# Mutations in a minibinder against a bacterial Toprim domain-containing protein

Target sequence, possibly a single domain of the protein: MILTEGFFDVAKLVEAGCRNVVALMGNAVSGEQIERLVRIQTLVRFPQILLFLDRDQAGLTGAQQVREQLSHHGLSVTVFDWNQLVPLNGQGAQPIPESIQDPADMSLEQLRALRRQGIL

Starting binder sequence: MSEIIEIIERLAKKYGLDEDAFRQAFIFVAFIDPSDFSLEQIEQMLDILLKKHARYVESEREQ

Every structure and effect reported here comes from computational prediction rather than measurement.

## Binder helices 2 and 3 and the connecting loop

Once D20Q and F31Y are introduced in trial 1, the binder is predicted to bind less tightly than the parent sequence, meaning the best design so far, which here is the starting design. Binder Gln20 still packs against target Arg19 but lacks the charge for the salt bridge that Asp20 makes. Binder Tyr31 keeps most of the contacts of Phe31 but loses target Ala23, and it replaces binder Ala30 in hydrogen bonding through the backbone to target Arg36. Either mutation could be responsible.

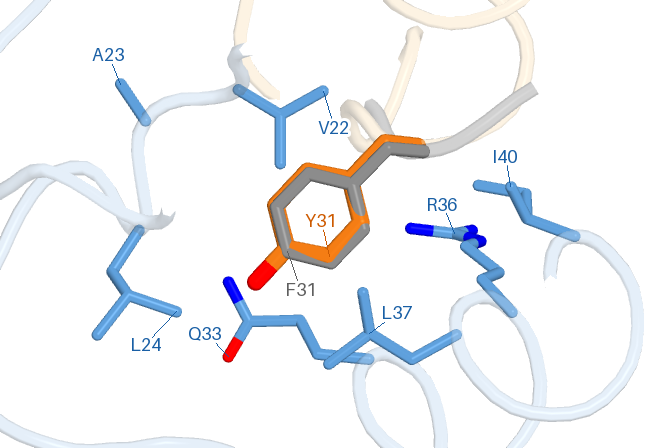
F31Y, with the old side chain in gray, the new one in orange, and target residues including Val22, Ala23, Leu24 and Ile40 in blue. In every panel, a dashed line is a polar contact in that particular model; the text counts only contacts that most of the models share.

Trial 2 evaluates Y56R, and the predicted verdict is a loss. Binder Tyr56 lies against target Glu15, Ala16 and Gly17 and hydrogen bonds to target Arg115. Arginine gives up both Ala16 and the hydrogen bond. The flat ring and its hydroxyl probably suit this site better than a flexible, positive side chain.

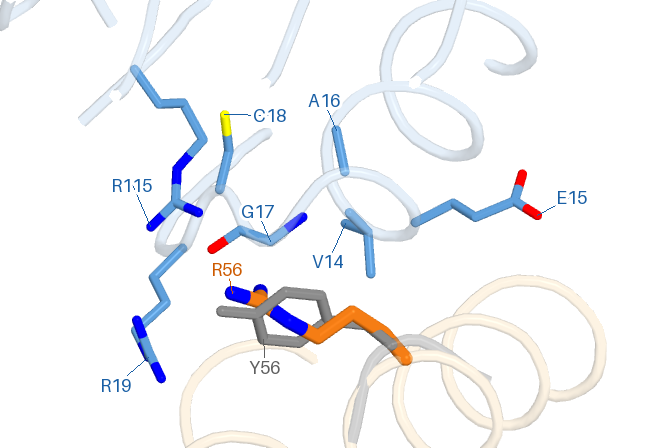
Y56R with target Glu15, Ala16, Gly17 and Arg115.

The mutation in trial 3 is I32A, and the resulting binder is expected to hold the target about as tightly as the parent sequence. This binder loop residue hydrogen bonds to target Arg36 through its backbone, which alanine does equally well. The isoleucine side chain appears to add little.

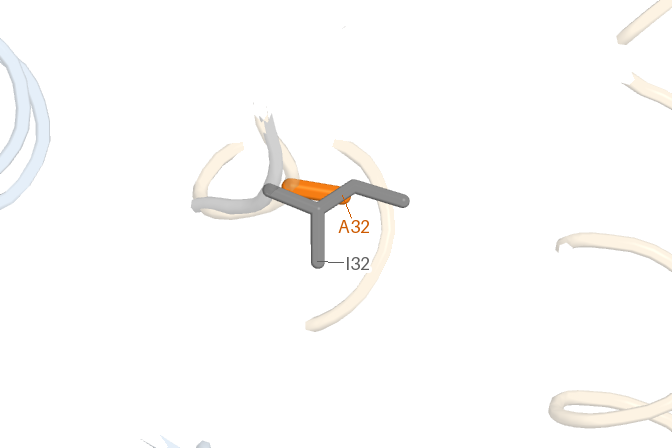
I32A, with no target residue near enough to be drawn.

When F31Y is introduced alone in trial 4, the modelled interaction weakens. Binder Phe31 sits among target Val22, Ala23, Leu24, Gln33, Leu37 and Ile40. Tyrosine again loses Ala23, and binder Phe37 loses target Met25. New polar contacts, including a hydrogen bond from Tyr31 to target Gln33 and a salt bridge from binder Asp33 to target Arg36, do not compensate. The largely nonpolar pocket seems to accommodate a hydroxyl poorly.

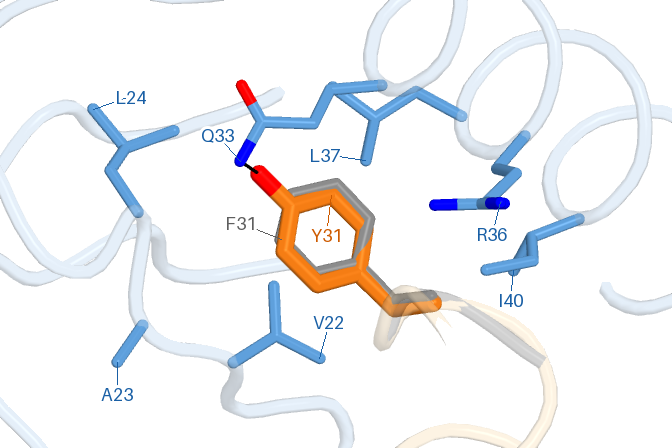
F31Y with target Val22, Ala23, Leu24, Gln33, Leu37 and Ile40.

## The loop and the polar contacts

Predicted binding strength for the D33P and P34I variant in trial 5 seems level with the parent sequence. Binder Pro33 removes a negative charge near target Glu32 but only grazes the target, and binder Ile34 makes no lasting contact. Binder Phe28 gains packing while Phe26 and Ile27 lose some, so these shifts may cancel.

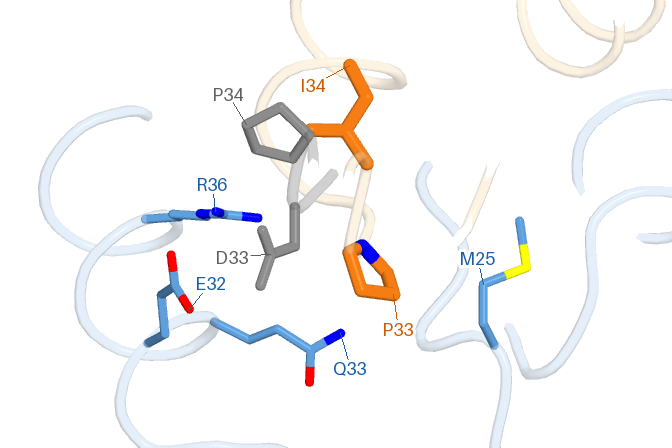
D33P and P34I with target Met25, Glu32, Gln33 and Arg36.

With Q24R in trial 6, the binder is predicted to become neither appreciably tighter nor weaker. Binder Gln24 packs on target Val14 and hydrogen bonds to the backbone of target Asn20 and Val21. Arginine reaches the backbone of target Gly17 and Cys18 instead and lies against the like-charged target Arg19. The new bonds may offset the lost ones, which include that from binder Tyr56 to target Arg115.

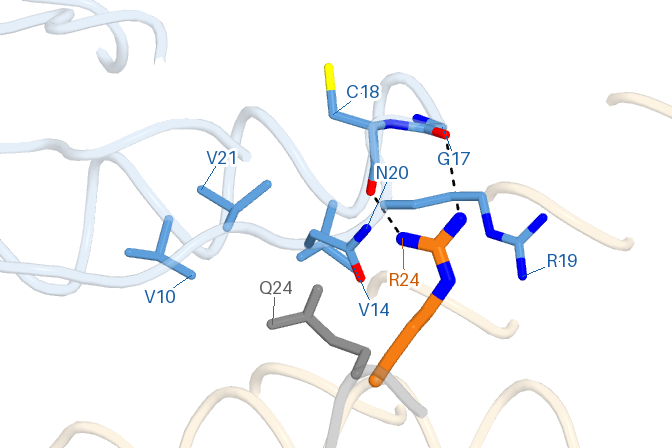
Q24R with target Val14, Gly17, Cys18, Arg19, Asn20 and Val21.

For D33H with K52N in trial 7, the computed verdict is neutral. Binder His33 removes the like-charge pairing with target Glu32 and packs on target Arg36. Binder Asn52 gives up the salt bridge from Lys52 to target Glu15 but hydrogen bonds to the backbone of target Ala11. Both mutations may be harmless, or one may mask the other.

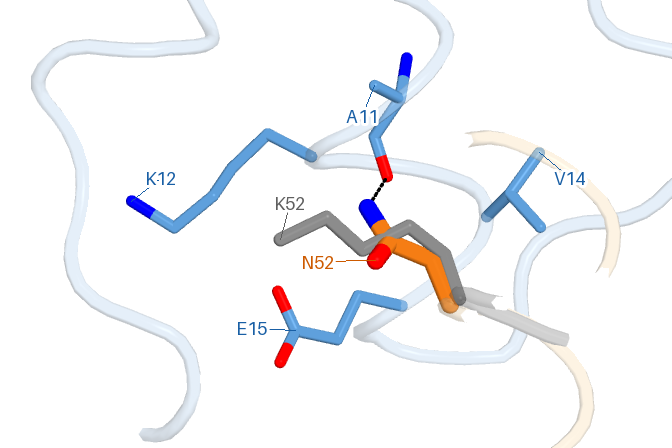
K52N with target Ala11, Lys12, Val14 and Glu15.

Trial 8 tests K52E, and the resulting binder is expected to be looser than the parent sequence. Binder Glu52 keeps the packing on target Ala11 and Glu15, but the salt bridge to Glu15 becomes a meeting of two negative charges. Since neutral asparagine is tolerated alongside D33H, repulsion may matter more than the missing bridge.

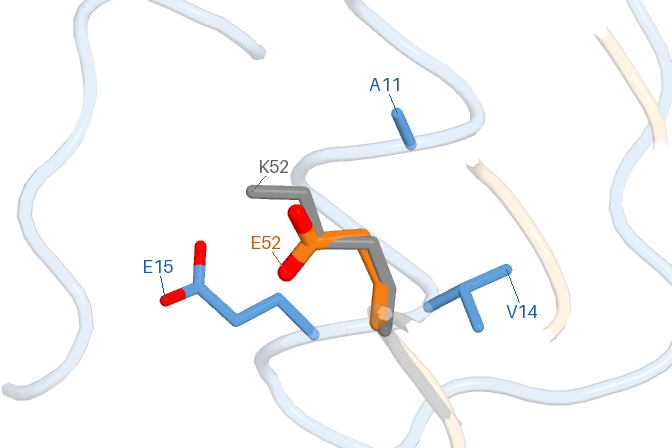
K52E with target Ala11, Val14 and Glu15.

## Packing along helices 2 and 3

Once I27W and F37M are introduced in trial 9, the predicted interaction weakens. Binder Ile27 packs on target Met1, Asn20, Ile40 and Val44. Tryptophan adds a hydrogen bond to Asn20 but loses Met1, and nearby binder residues Phe26 and Ala30 lose their packing, perhaps displaced by its bulk. Binder Met37 also only brushes target Met25, on which Phe37 rests, so the cost cannot be assigned to one mutation.

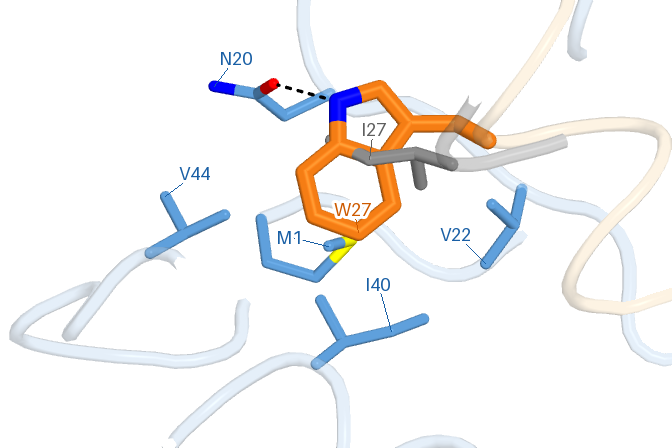
I27W with target Met1, Asn20, Val22, Ile40 and Val44.

Modelled binding strength for the H53F variant in trial 10 is higher than for the parent sequence. Binder His53 scarcely reaches target Val14, whereas phenylalanine packs on both Val14 and target Arg19. The larger, nonpolar ring plausibly covers the valine and the aliphatic stem of the arginine better. Binder Phe28 and Leu49 also gain contacts, while Asp20, Phe26 and Ile27 lose some. H53F is carried forward into the parent sequence.

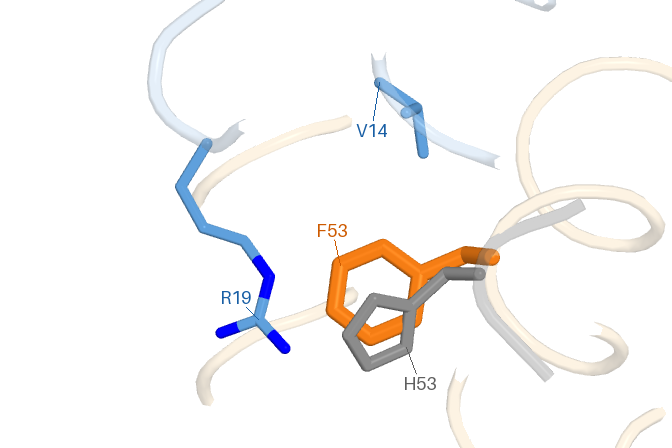
H53F with target Val14 and Arg19.

Once Q24L is introduced in trial 11, the binder is predicted to be about as tight as before. Binder Leu24 cannot make the side-chain hydrogen bonds of Gln24 to the target backbone, but it packs on target Val14 and Arg19. Nonpolar contact appears to be an adequate substitute here.

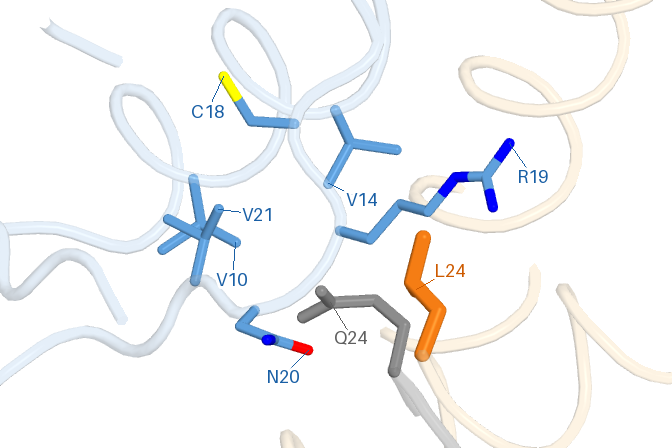
Q24L with target Val14, Arg19, Asn20 and Val21.

Trial 12 combines I48T and F53Y, and the predicted verdict is a loss. Binder Thr48 still touches target Phe7, though with a smaller, more polar side chain. Binder Tyr53 keeps target Val14 but loses target Arg19. Each mutation adds a hydroxyl at a nonpolar contact, and either could account for the result.

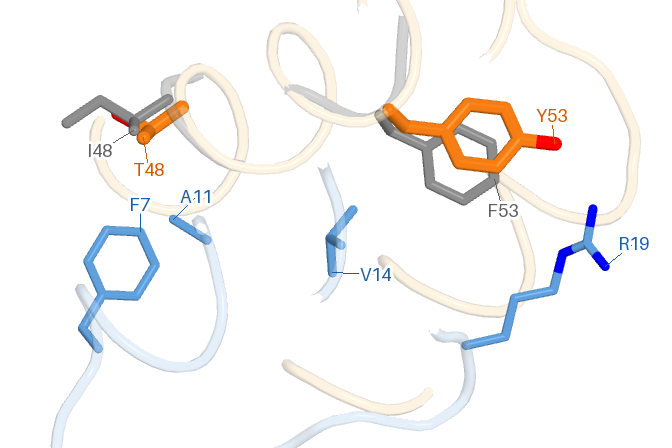
I48T and F53Y with target Phe7, Ala11, Val14 and Arg19.

The pair evaluated in trial 13 is F28I and I48R, and the resulting binder is expected to be far looser than the parent sequence. Binder Phe28 packs on target Phe7, Val10 and Met25, whereas the shorter isoleucine makes only glancing contacts. Binder Arg48 packs on target Phe7 and Phe8 but brings a charge to an aromatic surface. Binder Phe37 and Leu49 lose packing too, suggesting that the pair disturbs the whole nonpolar cluster.

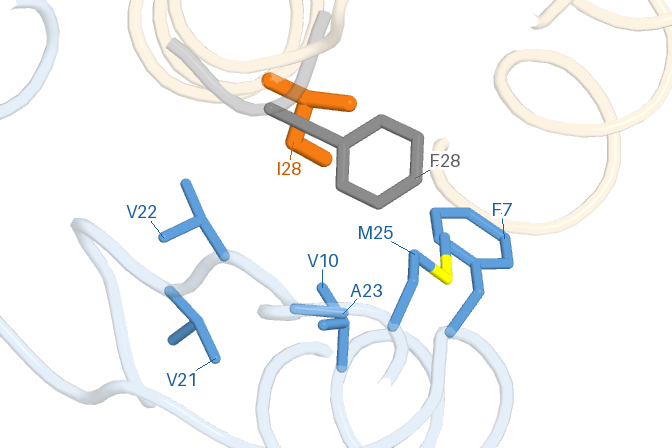
F28I with target Phe7, Val10, Val21, Val22, Ala23 and Met25.

With F31G and M45Y introduced in trial 14, the modelled interaction weakens. Glycine leaves the pocket of binder Phe31 nearly empty, giving up firm packing on target Val22, Ala23, Leu24, Gln33 and Leu37. Binder Tyr45 packs on target Phe7 as Met45 does. The vacated pocket is the likelier cause, although the two mutations are not separated.

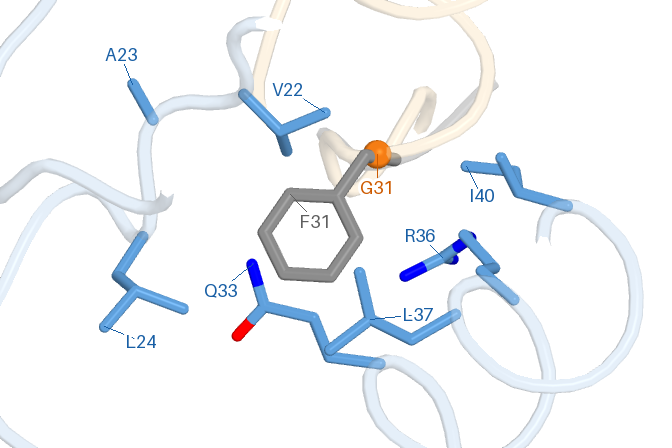
F31G with target Val22, Ala23, Leu24, Gln33 and Leu37.

## The loop and the face of helix 3

Predicted binding strength for the I32R and L49F variant in trial 15 seems far lower than for the parent sequence. The complex cannot be modelled reliably, so no new contacts can explain the result. In the parent sequence, binder Leu49 packs on target Phe7, Val10 and Val14, and binder Ile32 hydrogen bonds through its backbone to target Arg36. Crowding by the ring and repulsion between the arginines are only conjectures.

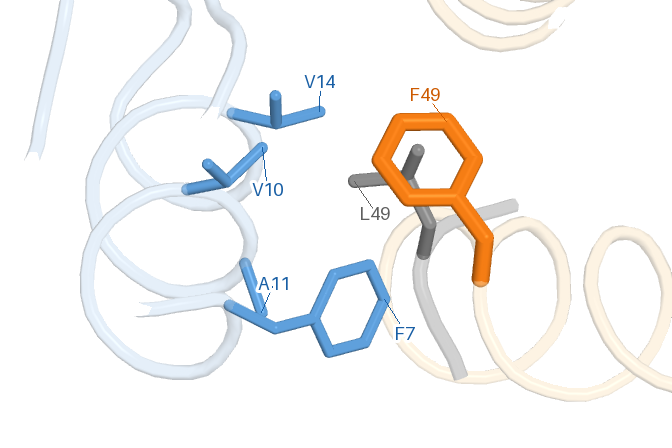
L49F with target Phe7, Val10, Ala11 and Val14.

Once I32L and F53M are introduced in trial 16, the binder is predicted to become tighter. Binder Leu32 exchanges the backbone hydrogen bond to target Arg36 for packing on target Met25. Binder Met53 keeps the contacts of Phe53 with target Val14 and Arg19, while binder Asp20 and Gln24 gain packing on Arg19. The added loop contact and the flexibility of methionine could each help, but neither is tested alone. Both mutations are carried forward into the parent sequence.

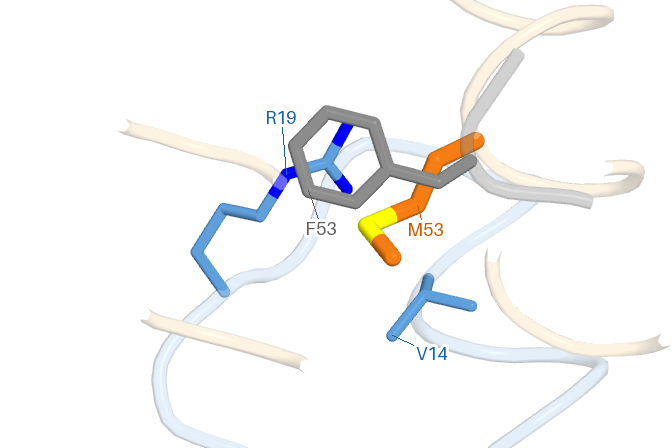
F53M with target Val14 and Arg19.

For L49R in trial 17, the computed verdict is a large loss. Binder Leu49 packs on target Phe7, Val10 and Ala11. Arginine abandons all three, touching target Val14 and hydrogen bonding to the backbone of target Val21, and binder Gln24 loses its contacts with those same two residues. A long, charged side chain probably both forfeits the nonpolar fit and displaces its neighbor.

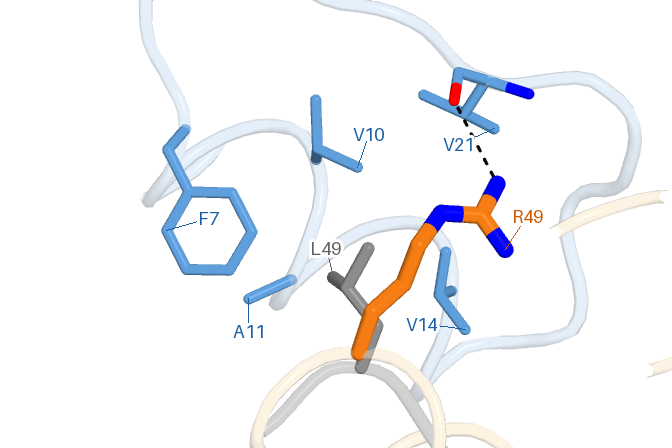
L49R with target Phe7, Val10, Ala11, Val14 and Val21.

## The resulting interface

The best design comes from trial 16 and differs from the start by I32L and H53M. Its interface is modelled with confidence, and it is predicted to bind far better than the starting design.

Final binder sequence: MSEIIEIIERLAKKYGLDEDAFRQAFIFVAFLDPSDFSLEQIEQMLDILLKKMARYVESEREQ

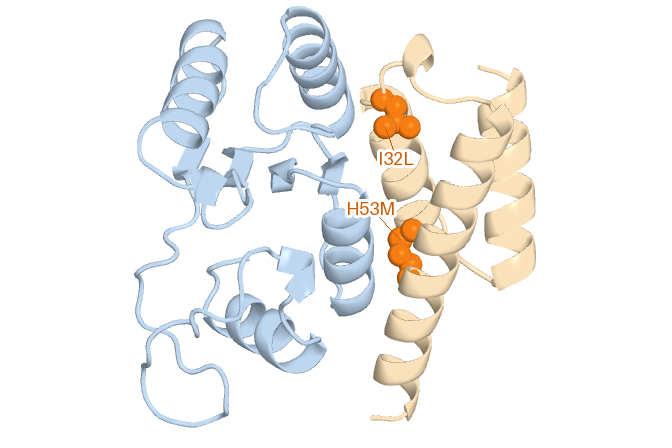
The whole final complex, with the target in pale blue, the binder in pale orange, and the side chains that differ from the start as orange spheres.

The predictions favor nonpolar packing at the center of this interface. Binder Phe31 fills the pocket formed by target Val22, Ala23, Leu24, Leu37 and Ile40, with binder Ile27 alongside on target Ile40 and Val44. Binder Phe28, Met45, Ile48 and Leu49 surround target Phe7, and binder Phe28, Leu32 and Phe37 cover target Met25. Against target Val14 and Arg19, binder position 53 is best served by a sizeable nonpolar side chain, methionine or phenylalanine.

At the rim, the predictions favor tyrosine at binder position 56, within reach of target Arg115, and a positive or possibly neutral residue at position 52, facing target Glu15. The final binder also forms salt bridges from Arg55 to target Glu15 and from Asp20 to target Arg19. Binder positions 24, 33 and 34 appear tolerant.

The clearest changes to avoid in the binder, by these predictions, are arginine at 49 or 56, glutamate at 52 and tyrosine at 31. Paired mutations also suggest, less certainly, avoiding smaller side chains at 28 or 31, bulkier ones at 27 or 49, and polar ones at 48 or 53.